The target is a DUF5615 domain-containing protein from unclassified Nitrospira.

Target sequence: MKFLLDAHLPRRLCTLLSERGHDAVHTLNLPTRNRTKDSVISQISVLEERVVVSKDSDFVYSHVLQGRPWKLLLIKTGNISAQDLIDLLGRHLSTIERVLQTHTLVEVDRSSVRPVI

Starting minibinder: NKEAEEALKYFKEMLEKAKKSTDPKEAKKLLIKAAIGLIIAQAELSEKEFNKNIYKYIKEIVEVMKLYGSDEEVEEIEKKLYRLFGIDPKQ

The predicted pose of the binder on its target:
Amino acid sequence: MKFLLDAHLPRRLCTLLSERGHDAVHTLNLPTRNRTKDSVISQISVLEERVVVSKDSDFVYSHVLQGRPWKLLLIKTGNISAQDLIDLLGRHLSTIERVLQTHTLVEVDRSSVRPVI
Amino acid sequence: NKEAEEALKYFKEMLEKAKKSTDPKEAKKLLIKAAIGLIIAQAELSEKEFNKNIYKYIKEIVEVMKLYGSDEEVEEIEKKLYRLFGIDPKQ
């Protein structure tokens, strides 16, 4: 599965996804790095069919109204350490992959993976 | 705008690298990177400034894709780029 991680997520999460056989790109690896606008992230998602991973719920509006990003994994954990986030997503990754086969908006909190759209 | 100039420079660089590539898989990846340069440029330019040249830029990507892709791949990327940028295919 292909992923695009926003700039605020730990780069180690990108490493986890790649180690699990996914094609993961971090926004900091794009030409504009941490200055990359949300609209650009959303359009790259559509161009390359990459699931956007973000804590920023602003992506939900453009996904619903414009179909951009192509798919969204929304992190709804509140404050969480980089290590705890990596552990959380690592535990749920198989479920997340399966749900993203049939849903375009998926939320993850500390206890659950929730298909929304 | 300096960000737009850098984005268009990136577009041109990726396009030129694709033309010089001997590996079709690598060339196609470079063409996707060229398209990313255009996405960034669109975000930095006014609609009027961007739309002035967007047909030309899309055609440049398509012409290079013709060197490496099937007719179906060429048609697919061209349609995708027009749809992505909200541009009416030339009437």

All structures and binding outcomes here come from computation, and none has been measured.

## Candidate 1

We begin with E3W and I39L, and predicted affinity decreases sharply. In the binder's first helix, Glu3 forms a salt bridge with target Arg35, whereas tryptophan only leans against it. In the second helix, Ile39 touches target Val40, Gln43, Ile44 and Leu47, but leucine keeps just Gln43 and Ile44. Binder Gln42 and Leu84 also lose hydrogen bonds. Either edit could be responsible, and the starting design remains our reference.

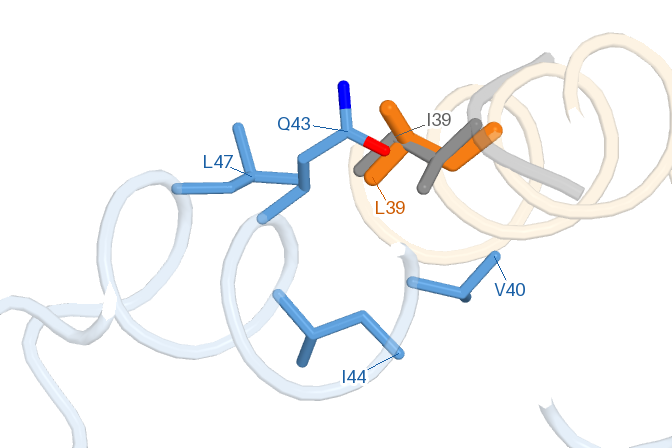
I39L beside target Val40, Gln43, Ile44 and Leu47, with the old side chain gray, the new one orange and target residues blue. The close-ups each come from a single predicted structure, whose polar contacts are dashed; a bond that most other predictions lack is treated as absent in the text.

## Candidate 2

L81A makes the modelled interaction much weaker. Leu81, in the binder's fourth helix, only grazes target Leu47, and alanine has no lasting contact. Yet neighbouring Lys80 loses its hold on Leu47, and binder Leu84 its packing against target Gln43. Perhaps Leu81 works indirectly, keeping this helix in position.

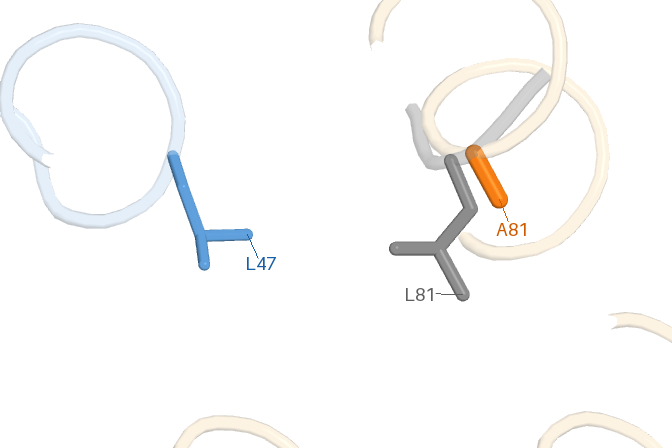
L81A near target Leu47.

## Candidate 3

I40A is predicted to be severely damaging. Binder Ile40, in the second helix, rests against Pro31 and Thr32 in a target loop, while alanine merely brushes target Val40. Other binder residues pick up contacts with the loop, but apparently cannot replace the missing hydrophobic bulk.

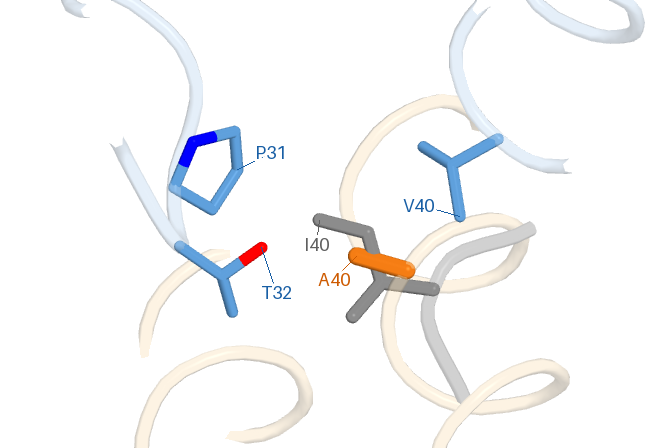
I40A with target Pro31, Thr32 and Val40.

## Candidate 4

With E6I, predicted affinity increases. Glu6, in the binder's first helix, has no stable partner on the target, but isoleucine settles against target Pro31. Proline's nonpolar ring suits a hydrocarbon side chain, which probably explains the gain. Meanwhile, target Thr32 trades its contact with binder Ile40 for one with Glu3. This becomes the reference.

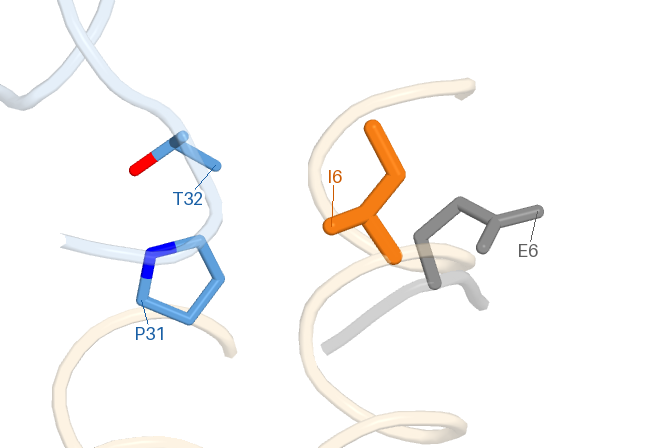
E6I beside target Pro31 and Thr32.

## Candidate 5

Combining Y10F with A43D ranks far lower. In the binder's first helix, phenylalanine preserves Tyr10's contact with target Pro31. In the second, Ala43 hydrogen-bonds through the backbone to target Lys37, while aspartate makes a salt bridge to Lys37, hydrogen-bonds to Ser39 and touches Val40.

However, binder Glu44 loses its own bridge to Lys37, and Ile40 loses target Val40. The aspartate may simply displace useful contacts, though we cannot rule out a cost from removing the tyrosine hydroxyl.

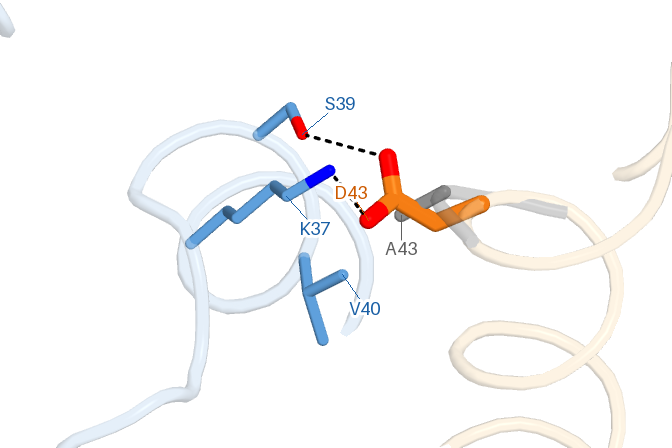
A43D among target Lys37, Ser39 and Val40.

## Candidate 6

E3L is predicted to be neutral. Like the binder's glutamate, leucine lies against target Thr32 and Arg35, but it cannot form the salt bridge. That charge pair seems dispensable as long as the side chain fits well. The reference keeps Glu3.

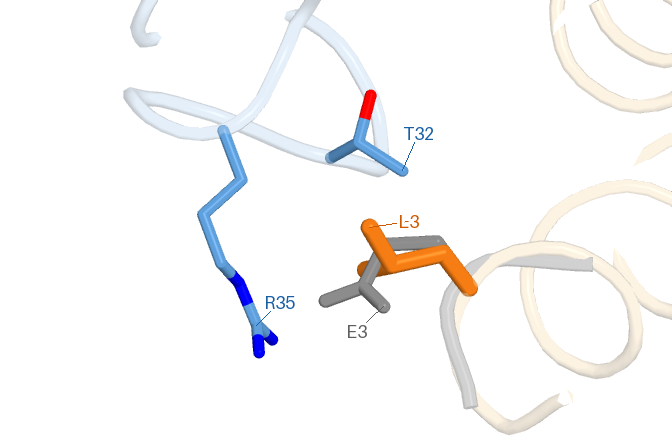
E3L with target Thr32 and Arg35.

## Candidate 7

Together, I39H and I40M are predicted to be highly deleterious. The model cannot place this binder with confidence, so we have no new contacts to read. The original isoleucines span the target from Pro31 to Leu47. Polar histidine and flexible methionine may suit that largely nonpolar surface poorly, but their effects cannot be separated.

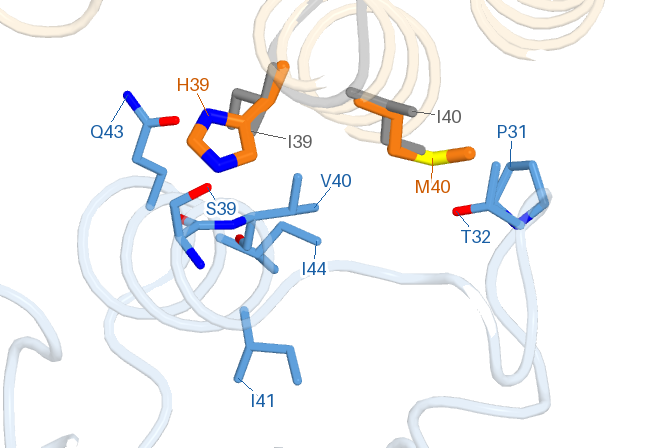
I39H and I40M laid onto the earlier design's pose, near target Pro31, Thr32, Val40, Gln43 and Ile44.

## Candidate 8

For I6M with A43M, predicted affinity decreases steeply. Binder Met6 keeps target Pro31 and adds Thr32, which binder Glu3 no longer touches. Met43 reaches target Ser39 and Val40, but the backbone hydrogen bond to Lys37 disappears. Both candidates that enlarge binder Ala43 have fared badly, suggesting limited room there, although each carries a second edit.

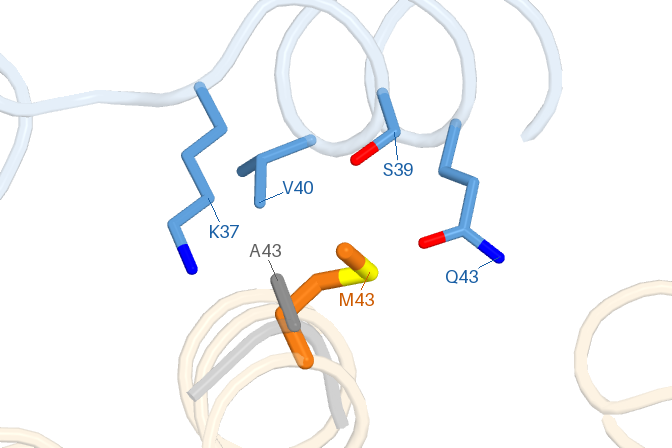
A43M among target Lys37, Ser39, Val40 and Gln43.

## Candidate 9

The modelled interaction gets far weaker with E3I and I36V. Binder Ile3 loses target Arg35 and only skims Thr32, while Ile6 slips off Pro31. In the second helix, the shorter Val36 still meets target Ile44. Isoleucine branches closer to the backbone than the tolerated leucine and may fit position 3 less well, but the valine could also be costly.

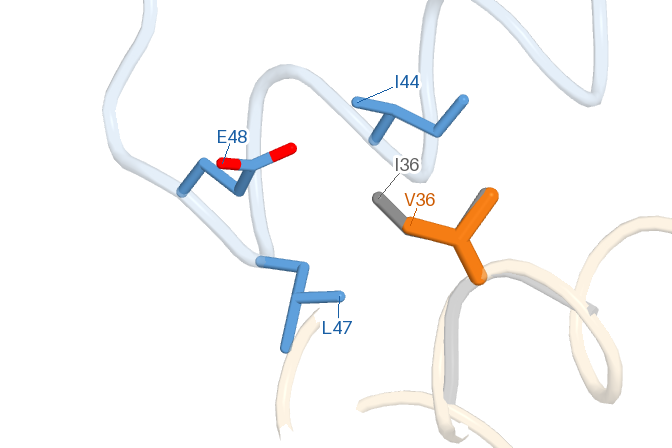
I36V with target Ile44, Leu47 and Glu48.

## Candidate 10

L84Q is predicted to be tolerated. Leu84, in the binder's fourth helix, nestles against target Gln43, Val46 and Leu47, with backbone hydrogen bonds to Gln43 and Arg68. Glutamine retains only hydrogen bonding to Gln43. That polar pairing may compensate for the lost packing, but with no gain, the reference keeps leucine.

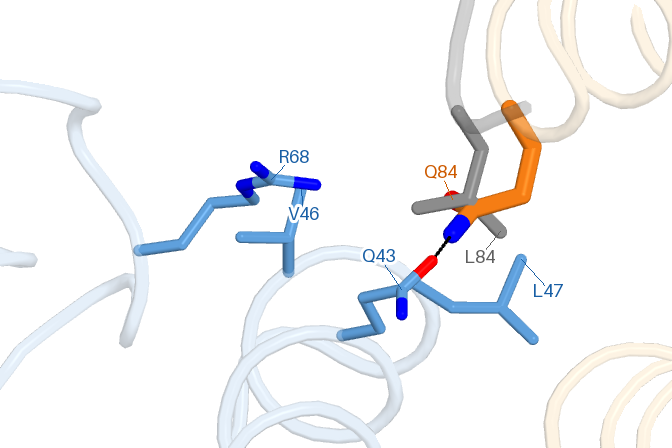
L84Q near target Gln43, Val46, Leu47 and Arg68.

## Candidate 11

I40V ranks lower. In the reference, binder Ile40 touches target Pro31 and Val40; valine, one carbon smaller, meets Thr32 instead. Together with the larger predicted loss for alanine, this suggests that the position needs isoleucine's reach.

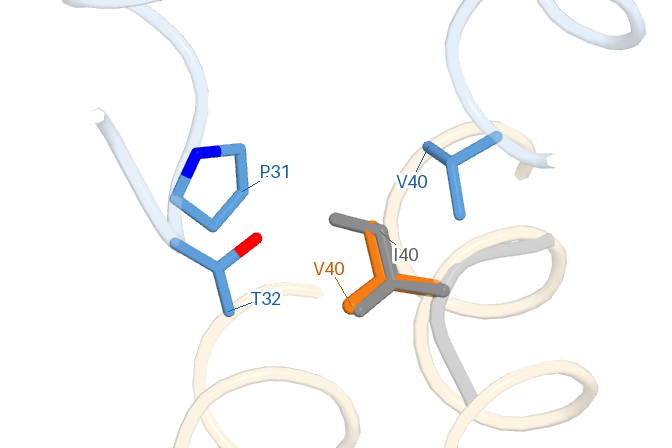
I40V beside target Pro31, Thr32 and Val40.

## Candidate 12

The pairing of I32S and S46P is predicted to be beneficial. In the binder's second helix, Ile32 lies against the charged target Glu48, and serine replaces that contact with a hydrogen bond. Binder Ala35 also gains contact with target Leu47.

Binder position 46 is in a loop and makes no persistent target contact as either residue, though proline might stiffen the loop. Either edit could supply the gain, and both enter the new reference.

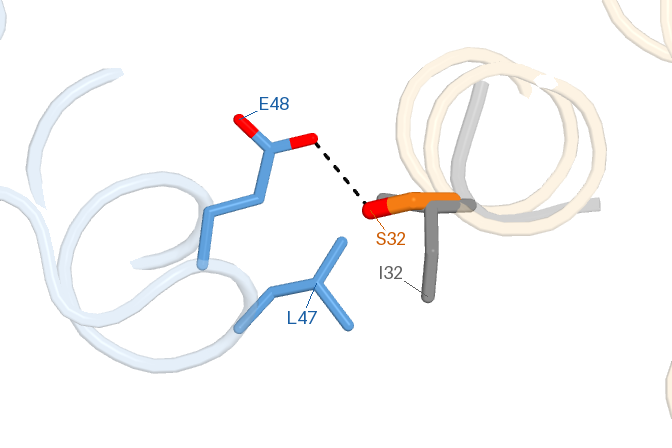
I32S with target Leu47 and Glu48.

## Candidate 13

I77F leaves predicted affinity essentially unchanged. Ile77, in the binder's fourth helix, does not consistently reach the target, and phenylalanine just grazes target Leu47. So glancing a contact probably adds little, and the edit is not kept.

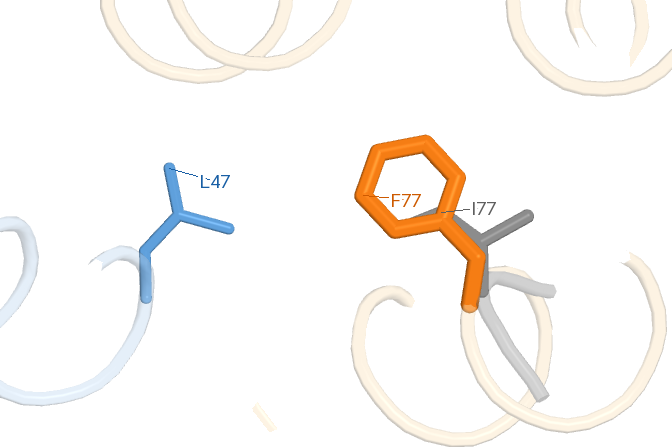
I77F near target Leu47.

## Candidate 14

I36V with I40L ranks much lower. Binder Val36 keeps target Ile44, and Leu40 keeps Pro31 and Val40 while adding Thr32. Binder Leu84 loses its backbone hydrogen bond to target Gln43, but the contacts hardly explain so large a drop. I36V has now appeared in two poor candidates, which makes it suspect without isolating it.

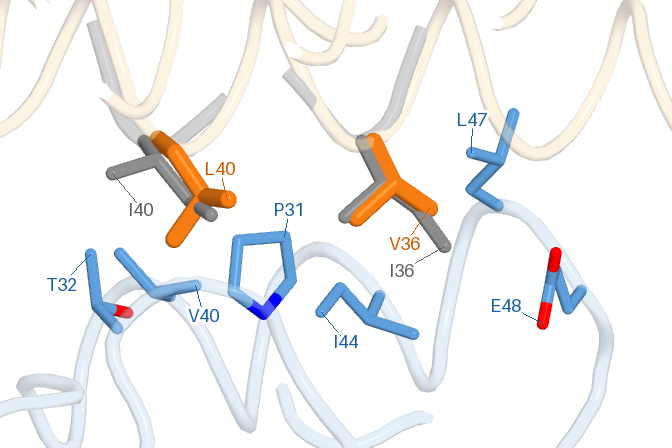
I40L and I36V with target Pro31, Thr32, Val40, Ile44, Leu47 and Glu48.

## Candidate 15

L81R and L84V together are predicted to be very damaging. Binder Arg81 loses leucine's faint contact with target Leu47. Val84 makes backbone hydrogen bonds to target Gln43 and Arg68 and still touches Leu47, but gives up packing against Gln43 and Val46. Binder Arg83 picks up Val46, while Lys80 loses its packing against Leu47, as it did with L81A. That again hints at a supporting role for Leu81, though valine may contribute to the loss.

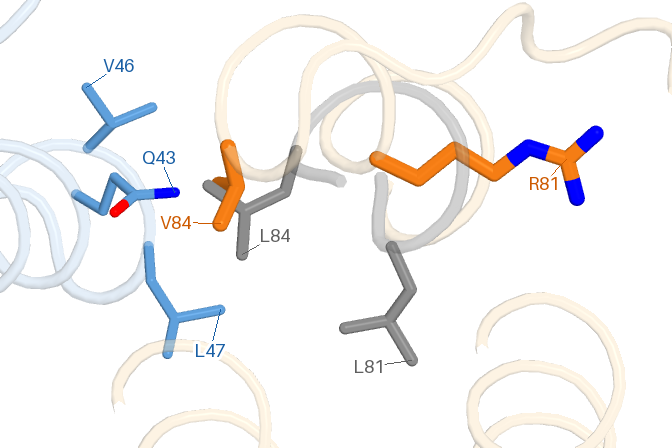
L84V and L81R beside target Gln43, Val46 and Leu47.

## Candidate 16

With E3L and I39L, the modelled interaction stays about as strong. Binder Leu3 keeps target Thr32 and Arg35 without the salt bridge. Leu39 holds target Gln43 and Ile44 but releases Val40 and Leu47, and binder Gln42 loses its hydrogen bond to Gln43.

Since I39L is tolerated here, tryptophan becomes the likelier cause of the first candidate's drop, although the reference has changed in between. Neither edit is kept.

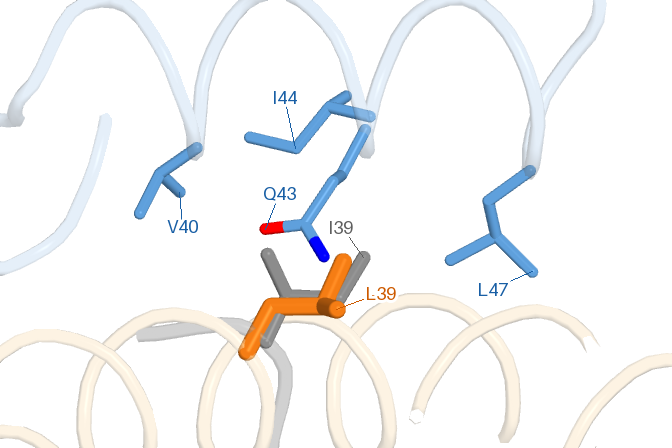
I39L with target Val40, Gln43, Ile44 and Leu47.

## What the target wants

The best design is candidate 12, which carries E6I, I32S and S46P. It ranks far higher than the start, and its interface is predicted with confidence.

Final sequence: NKEAEIALKYFKEMLEKAKKSTDPKEAKKLLSKAAIGLIIAQAELPEKEFNKNIYKYIKEIVEVMKLYGSDEEVEEIEKKLYRLFGIDPKQ

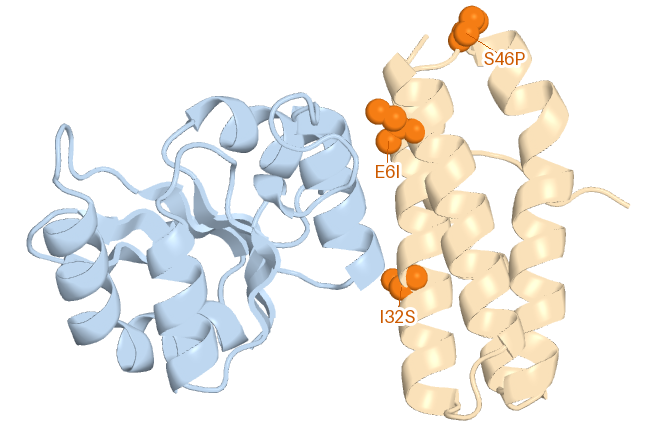
The final complex, with the target pale blue, the binder pale orange and side chains that differ from the start as orange spheres.

The predictions favor a hydrophobic centre: binder Ile36 and Ile39 against the target helix bearing Val40, Ile44 and Leu47, and binder Ile6, Tyr10 and Ile40 around target Pro31. Position 40 does best as isoleucine, while position 39 can accept leucine.

Around that centre, the favored design pairs binder Ser32 with target Glu48, Gln42 with Gln43, and both Glu44 and the Ala43 backbone with Lys37. Binder Lys80 and Leu84 meet target Leu47, apparently supported by Leu81. There is some freedom at the edges, where binder position 3 takes glutamate or leucine, and position 84 leucine or glutamine.

The predictions argue most clearly against shrinking binder Ile40 or Leu81. On the less certain evidence of paired edits, they also disfavor enlarging Ala43, shortening Ile36, placing histidine at 39, or putting tryptophan or isoleucine at 3.